The target is an antitoxin Xre/MbcA/ParS-like toxin-binding domain-containing protein from Chloroflexota.

Target sequence, possibly a single domain: MQIVSNSPPEWISELRARGWANAALTVLDVLEPFGALGAQLLYVTSPTLGVLGWRNPAEGLAQALETPEGIEQIRRWLQDSAEDG

Starting antibody Fv, with VH and VL each numbered sequentially: VH: DVQLQESGPSLVKPSQTLSLTCSVTGDSITSRYWSWIRKFPGNRLEYMGYVMLVGRAKYNPSLKSRISITRDTSKNQYYLDLNSVTTEDTATYYCANRRLRYWGQGTLVTVSA VL: DIVLTQSPATLSVTPGNSVSLSCRASQSVDDYLHWYQQKSHESPRLLIKAASTLMSGIPSRFSGSGSGTDFTLSINSVETEDFGMYFCQQGYSSPYTFGGGTKLEIK

Folding the sequences together gives this model.
Amino acid sequence: MQIVSNSPPEWISELRARGWANAALTVLDVLEPFGALGAQLLYVTSPTLGVLGWRNPAEGLAQALETPEGIEQIRRWLQDSAEDG
Amino acid sequence: DVQLQESGPSLVKPSQTLSLTCSVTGDSITSRYWSWIRKFPGNRLEYMGYVMLVGRAKYNPSLKSRISITRDTSKNQYYLDLNSVTTEDTATYYCANRRLRYWGQGTLVTVSA
Amino acid sequence: DIVLTQSPATLSVTPGNSVSLSCRASQSVDDYLHWYQQKSHESPRLLIKAASTLMSGIPSRFSGSGSGTDFTLSINSVETEDFGMYFCQQGYSSPYTFGGGTKLEIK
């Protein structure tokens, strides 16, 4: 069974609805050169960020930072709402 | 509406640096990724690279040693610098957002002695 | 780099007839395949994003289909303003790449 999905995860949609897509992109772009260290920083801080409702975004961004493909996918999802105008 | 317009010289000599400016209106340059694309004679399109929200750029590896994409947020402009040009760099250059929804009008740059 | 192969290179059609343009990717791009029209002396115009999503303001005679590696742009009942170049572009993996184009011309 193949599932082709271009639907963003719920945390992406929530960030976009709250106006935080560019903040999330900025975090991704800042941490990208650090690779796995950036991912580990987000994993370690994600429980604390959960108090502010950012646990799922932090863990999602951390998972994306583990591969170039993940980074590109998150960029595609976070930019789409602005592009559709 | 987002609008983009390229400006710069139409003629550049070989071995010089090709420098272009894209002026963006209708949106802040810091709110999106912005790119440069070129179209060679014969209708071949090449995605040259883009600048990210934090001002760092990513480049097509075929151009990595020669290309620089930068921006000036106070002027709402971003720039292309292509070093050590040859006649093979003759093309129409376009600025656009990363997802290629909004395009400038294009500017023909001829590299000729 | 992901190579996009467009066929045919030139497609001659009488206005009123329908045509299909092909784009094949050298590896899967999921549905991150976009279609552009470029008329003489104009910038490219985005017609279809994500394989099948018609952009606002584009006539409904344009449609897109496909996923993975094989994609099709269809124009139902071609009109005279549709003649020009058509390019596919993948936004899946950097560096982003374009197909070689299909010229749509009057027969």

All structures and binding effects described here are computed, not measured.

## Mutant 1

In CDR-H2, VH Met52 packs against target Asp29, and VH Val54 against target Thr26 and Asp29. In CDR-L3, VL Ser93 grazes target Arg76. What do VH M52L, VH V54I and VL S93T do together?

Result: They are predicted to strengthen binding, and all are kept. Leu52 still meets Asp29, Ile54 covers Asp29 and Val30, and Thr93 remains peripheral. VH Leu53 gains a backbone hydrogen bond to Asp29. The branched side chains may fit this helix better, but no single change can be credited.

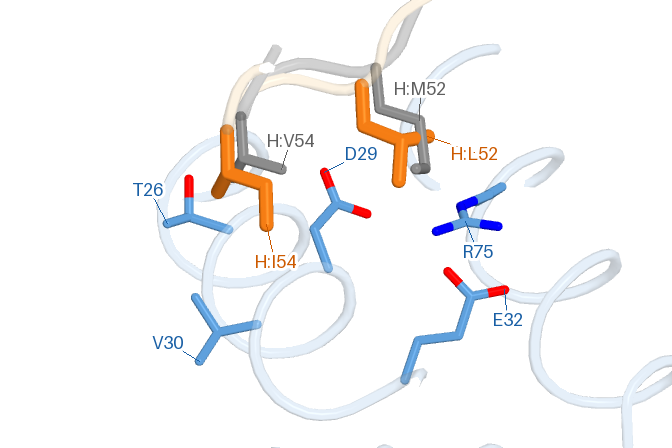
VH V54I and M52L near target Thr26, Asp29 and Val30, with old side chains gray, new ones orange and target residues blue. The close-ups each come from a single predicted structure, whose polar contacts are dashed; a bond that most other predictions lack is treated as absent in the text.

## Mutant 2

VH Ile29, in CDR-H1, has no steady target contact. What follows from trimming it with I29V?

Result: Predicted binding is about the same, so the change is set aside. Valine makes no steady contact either, and contacts elsewhere are both gained and lost.

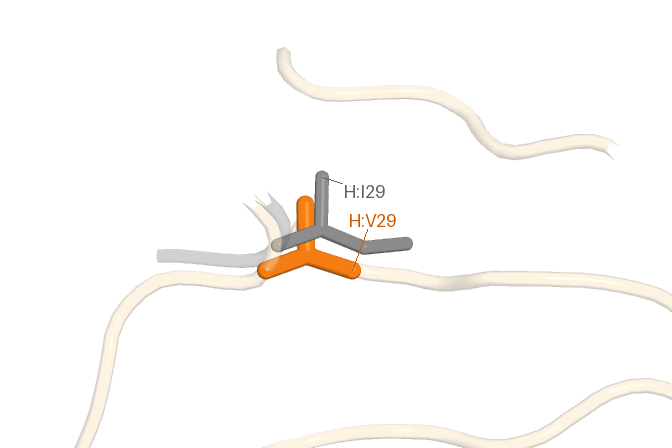
VH I29V, with no target residue close enough to draw.

## Mutant 3

VL Asp30, in CDR-L1, brushes target Val4 and Asn6. What happens when D30G removes its side chain?

Result: The change is computed to be neutral and is not kept. Glycine loses these faint contacts, which probably contribute little.

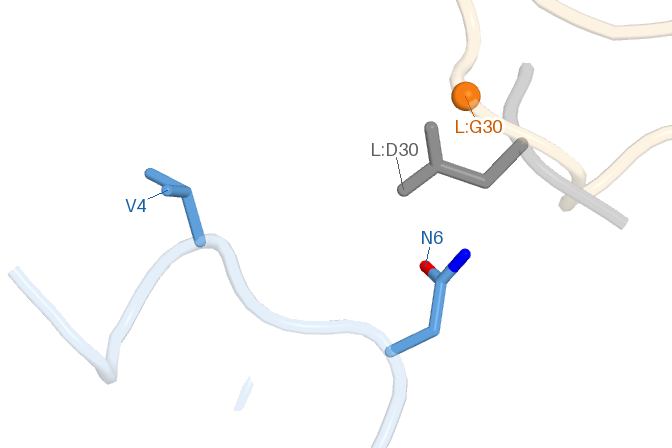
VL D30G near target Val4 and Asn6.

## Mutant 4

VL Pro95 lies in CDR-L3, without steady target contact. How does P95N fare?

Result: It is expected to help binding, and this becomes the best design so far. Asn95 makes no steady contact itself. VH Tyr102 gains a hydrogen bond to target Glu83, while VL Tyr96 loses one to target Glu72. Removing proline's backbone constraint may let the loops settle differently.

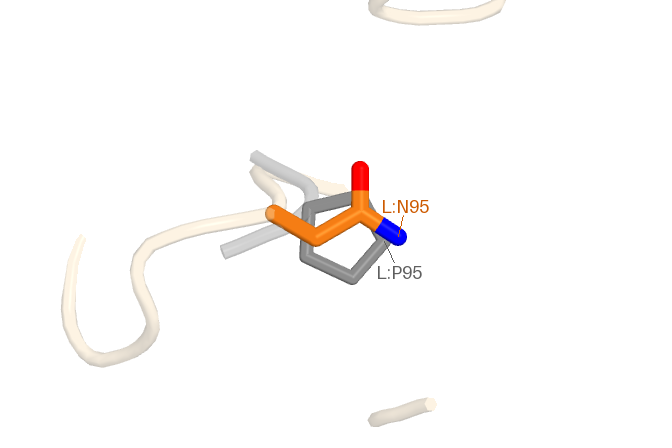
VL P95N, with no target residue within drawing range.

## Mutant 5

VL Gly91, in CDR-L3, makes only glancing contact with target Arg76. What does G91Q do?

Result: No real shift in binding is predicted, and glycine stays. Gln91 forms a backbone hydrogen bond to Arg76, but VH Arg32 and Tyr102 lose their bonds to target Glu83, perhaps offsetting the gain.

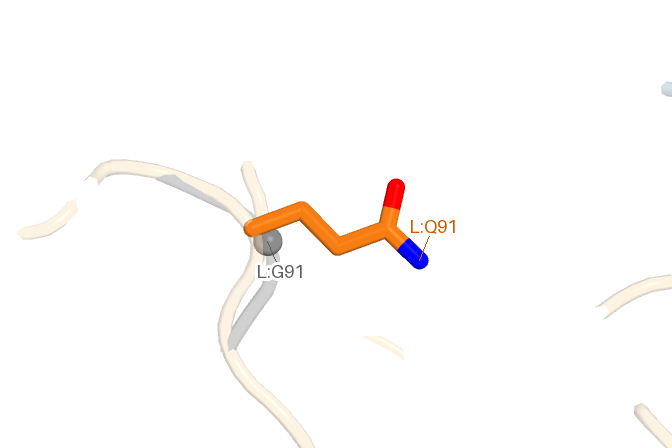
VL G91Q, shown without nearby target residues.

## Mutant 6

VH Arg32, in CDR-H1, packs against target Asp80 and forms salt bridges with it and target Glu83. What is the effect of R32T?

Result: The change is predicted to weaken binding and is dropped. Threonine has no steady target contact, probably lacking both the reach and the positive charge that suit this acidic patch.

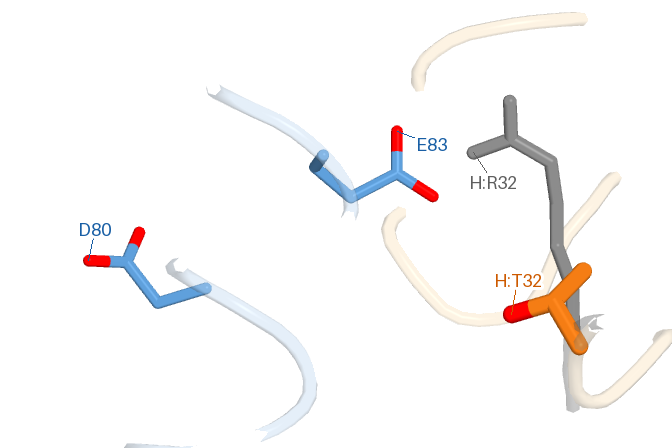
VH R32T beside target Asp80 and Glu83.

## Mutant 7

VL Thr93 lightly touches target Glu72 and Arg76. What comes of reverting it with T93S?

Result: Computed binding hardly moves, and threonine stays. Serine makes the same faint contacts, suggesting that the first mutant's gain comes mainly from its VH changes.

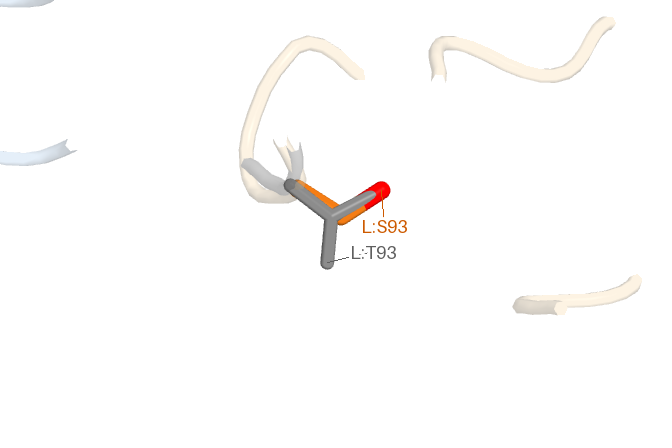
VL T93S, with no target residue near enough to show.

## Mutant 8

VH Ile29 still lacks steady target contact. How does I29V fare in the design that now carries VL Asn95?

Result: This time it is computed to be favorable, and it is carried forward. Val29 makes no steady contact, but VH Tyr33 gains packing on target Gln79, VH Arg98 hydrogen-bonds to Gln79, and VH Asn97 packs against target Asp80. The effect appears indirect and dependent on the surrounding sequence.

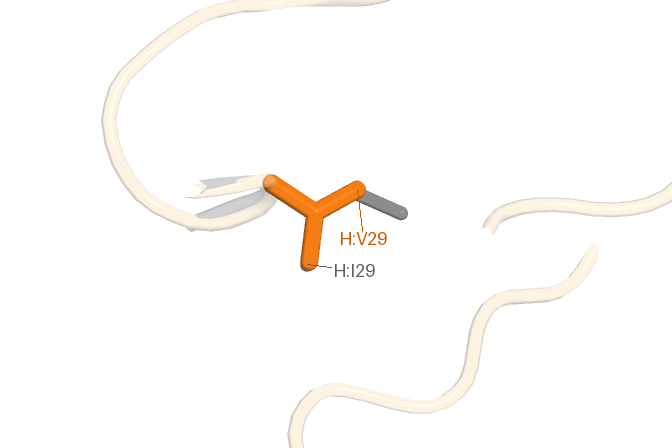
VH I29V, with no target residue in drawing range.

## Mutant 9

VL Asp31, in CDR-L1, just reaches target Asn6. What does D31P do?

Result: Proline is expected to hurt binding, so aspartate stays. The faint Asn6 contact persists, but VH Asn97 loses its hold on target Asp80. Proline may distort the loop, though the local contacts do not explain the loss.

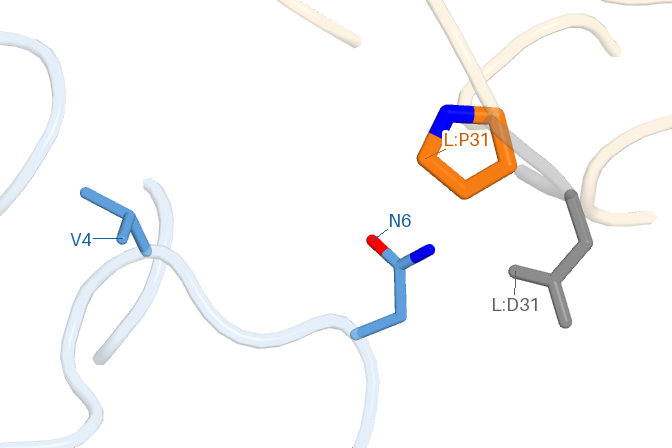
VL D31P near target Val4 and Asn6.

## Mutant 10

VH Leu52 packs against target Asp29. What happens when L52M restores the original residue?

Result: Binding is predicted to weaken greatly, and leucine is retained. Methionine still meets Asp29, but VH Tyr33 stops packing there, and VH Arg32 and Asn97 lose their bonds to target Asp80. Leucine's shape may position its neighbors better than flexible methionine does.

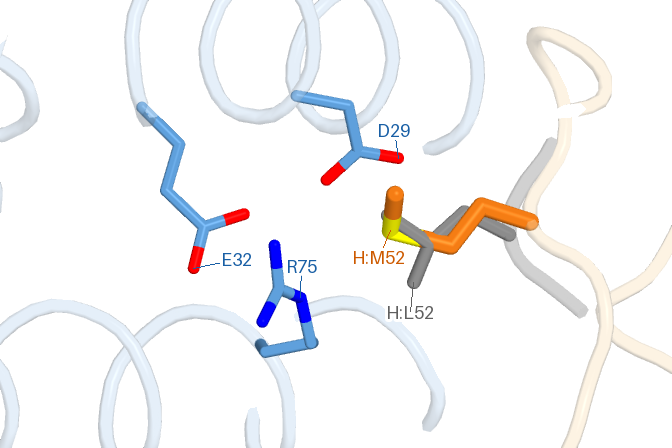
VH L52M among target Asp29, Glu32 and Arg75.

## Mutant 11

VH Lys58, in CDR-H2, forms a salt bridge with target Glu32 and lies near the like-charged target Arg75. VH Asn97, in CDR-H3, packs against and hydrogen-bonds to target Asp80. VL Tyr32, in CDR-L1, rests on target Asn6 and Arg76 and hydrogen-bonds to target Gln73. How do VH K58R, VH N97S and VL Y32W fare together?

Result: The set is computed to be highly unfavorable and is discarded. Arg58 keeps the salt bridge, and Trp32 packs against target Glu69, Gln73 and Arg76, but Ser97 loses Asp80. That loss is a plausible cause, although this mutant cannot separate the changes.

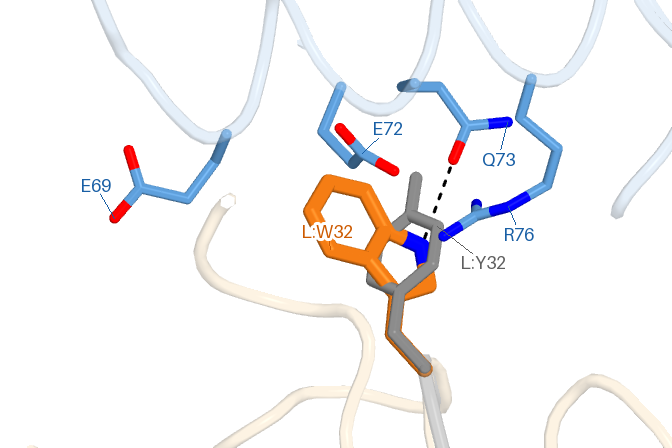
VL Y32W near target Glu69, Gln73 and Arg76, with the old binder laid onto the new pose.

## Mutant 12

VH Tyr102, in CDR-H3, packs against and hydrogen-bonds to target Glu83. What does Y102K do?

Result: It is predicted to weaken binding and is not adopted. Despite its complementary charge, lysine makes no steady contact, and VH Arg32 loses both salt bridges. The tyrosine ring may help organize this part of the interface.

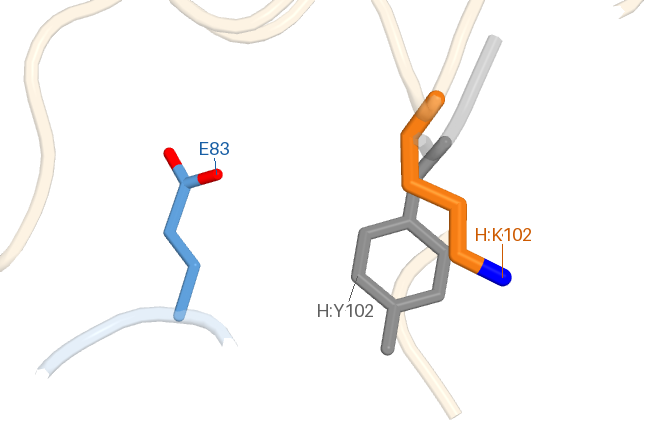
VH Y102K near target Glu83.

## Mutant 13

VH Leu52 packs against target Asp29, VH Ile54 covers target Asp29 and Val30, and VL Thr93 grazes target Glu72 and Arg76. What follows from VH L52M, VH I54T and VL T93S?

Result: Together they are expected to hurt binding, and none is kept. Met52 and Ser93 preserve the existing contacts, while the smaller, polar Thr54 only skims the helix. L52M alone is predicted to do more harm, so the effects do not simply add, and threonine's share is unclear.

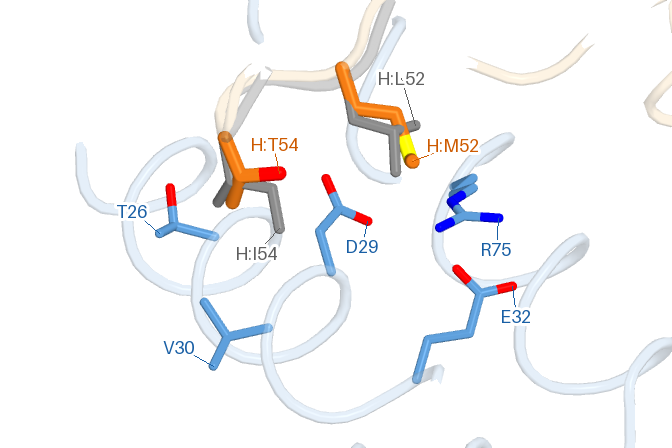
VH L52M and I54T near target Thr26, Asp29 and Val30.

## Mutant 14

VH Asn97 meets target Asp80 through packing and a hydrogen bond. What is the effect of N97A?

Result: A large weakening of binding is predicted, so asparagine stays. Alanine merely brushes target Glu83. VH Arg32 also loses its salt bridge to Asp80, and VH Arg98 releases target Gln79. The amide probably anchors a network that neither alanine nor, apparently, the shorter serine can support.

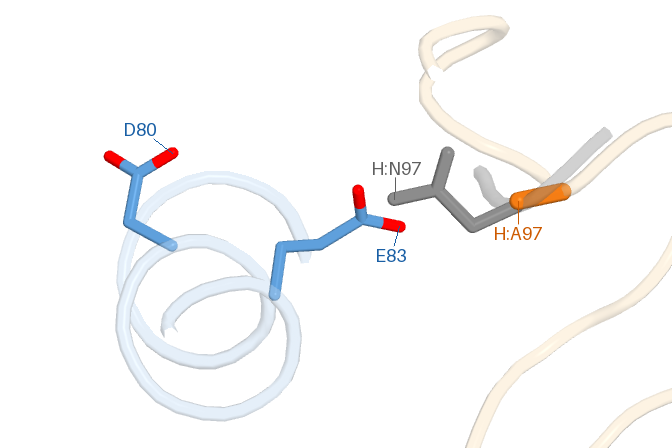
VH N97A near target Asp80 and Glu83.

## Mutant 15

VL Tyr32 packs against target Asn6 and Arg76 and hydrogen-bonds to target Gln73. What does Y32W do alone?

Result: It is computed to make little difference and is not kept. Tryptophan packs against target Arg76 and Trp77, perhaps compensating for the lost hydrogen bond. This points to the VH changes as the likelier problem in mutant 11.

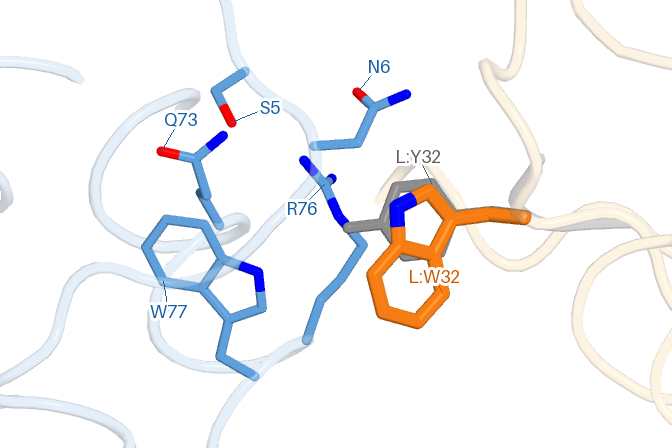
VL Y32W among target Asn6, Gln73, Arg76 and Trp77.

## Mutant 16

VH Tyr50, in CDR-H2, has only marginal contact with target Glu72 and Arg75. How does Y50H fare?

Result: Histidine is computed to be unfavorable, and tyrosine remains. His50 has no steady contact, while VH Tyr33, Asn97 and Arg98 each lose an interaction. The larger ring may support the surrounding loops.

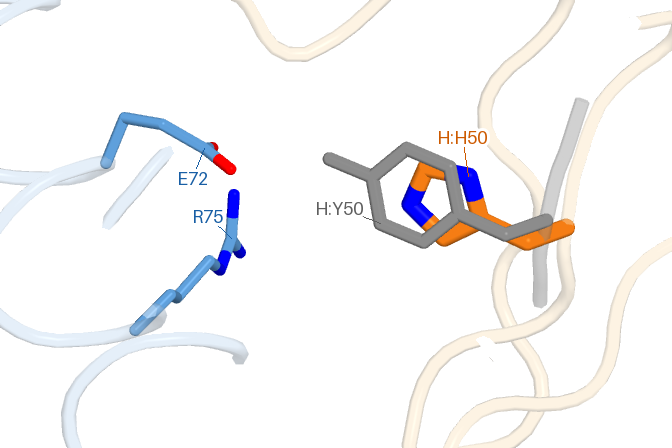
VH Y50H near target Glu72 and Arg75.

## Mutant 17

VH Leu52 packs against target Asp29. VL Gly91 grazes target Arg76, while VL Tyr92 packs against that arginine and makes a backbone hydrogen bond to it. What do VH L52I, VL G91S and VL Y92I do?

Result: The combination is predicted to weaken binding and is dropped. Ile52 still meets Asp29, and Ser91 and Ile92 both form backbone hydrogen bonds to Arg76, but the aromatic packing is gone. That loss or the altered branching at VH 52 could be responsible.

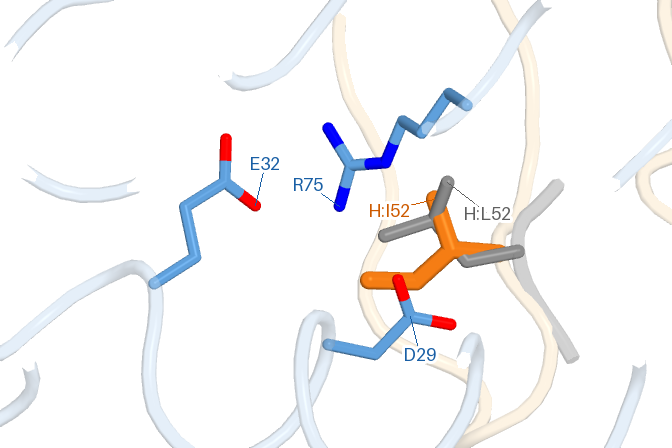
VH L52I near target Asp29, Glu32 and Arg75.

## Mutant 18

VH Tyr50 brushes target Glu72 and Arg75, and VH Ile54 covers target Asp29 and Val30. VH Arg99, in CDR-H3, packs against target Gln79 and Asp80, with a backbone hydrogen bond to Asp80 and a salt bridge to target Asp84. What comes of VH Y50N, I54M and R99Y?

Result: They are expected to hurt binding severely, and none is kept. The binder shifts on the target. Asn50 has no steady contact, Met54 sits loosely, and Tyr99 packs against target Arg75, Arg76, Gln79 and Asp80 but cannot form the salt bridge. Any of the changes may contribute.

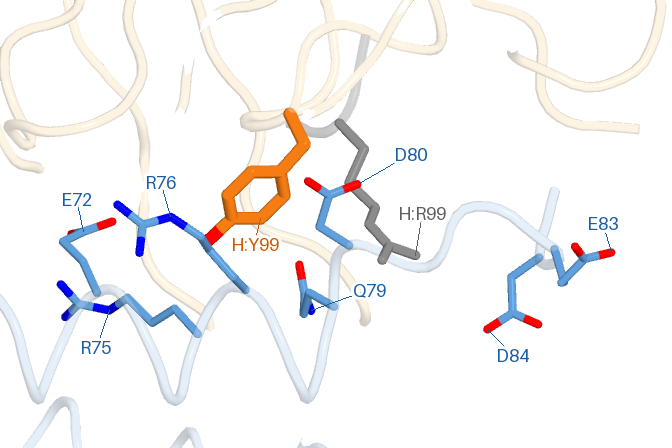
VH R99Y near target Arg75, Arg76, Gln79, Asp80 and Asp84.

## What the predictions favor

The best design overall is mutant 8, carrying VH I29V, M52L and V54I with VL S93T and P95N. It is predicted to bind far more strongly than the starting antibody.

Final sequence: VH: DVQLQESGPSLVKPSQTLSLTCSVTGDSVTSRYWSWIRKFPGNRLEYMGYVLLIGRAKYNPSLKSRISITRDTSKNQYYLDLNSVTTEDTATYYCANRRLRYWGQGTLVTVSA VL: DIVLTQSPATLSVTPGNSVSLSCRASQSVDDYLHWYQQKSHESPRLLIKAASTLMSGIPSRFSGSGSGTDFTLSINSVETEDFGMYFCQQGYTSNYTFGGGTKLEIK

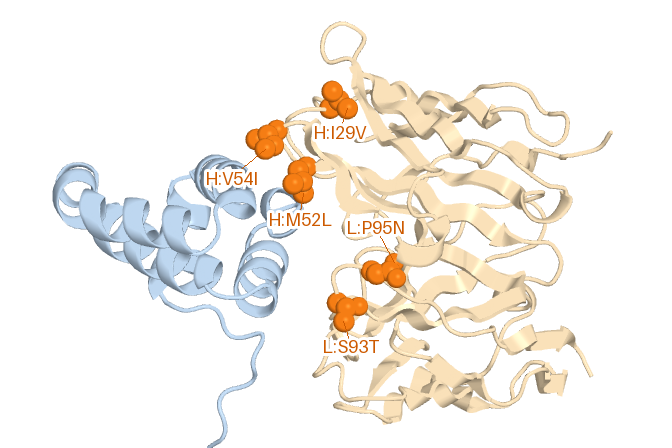
The final complex, with the target pale blue, the binder pale orange and side chains that differ from the start as orange spheres.

Around target Asp80, Glu83 and Asp84, the predictions favor positive charge and well-placed hydrogen-bond donors. Single changes support arginine at VH 32, asparagine at VH 97 and tyrosine at VH 102. VH Arg98 and Arg99 add modelled salt bridges to target Glu72 and Asp84.

Along the target helix from Asn22 to Pro33, they favor branched hydrophobic side chains, most clearly VH Leu52, with Leu53 and Ile54 alongside. VH Tyr33 links target Asp29 and Arg75, and VH Arg56 and Lys58 pair with target Glu32, though none is tested alone. Target Arg76 meets aromatic rings at VL 32 and 92, and the former accepts tyrosine or tryptophan.

Away from direct contact, VL Asn95 is favored, as is VH Val29 in its company. The predictions argue against methionine at VH 52, histidine at VH 50, lysine at VH 102, proline at VL 31 and, above all, shortening the side chains that hold target Asp80.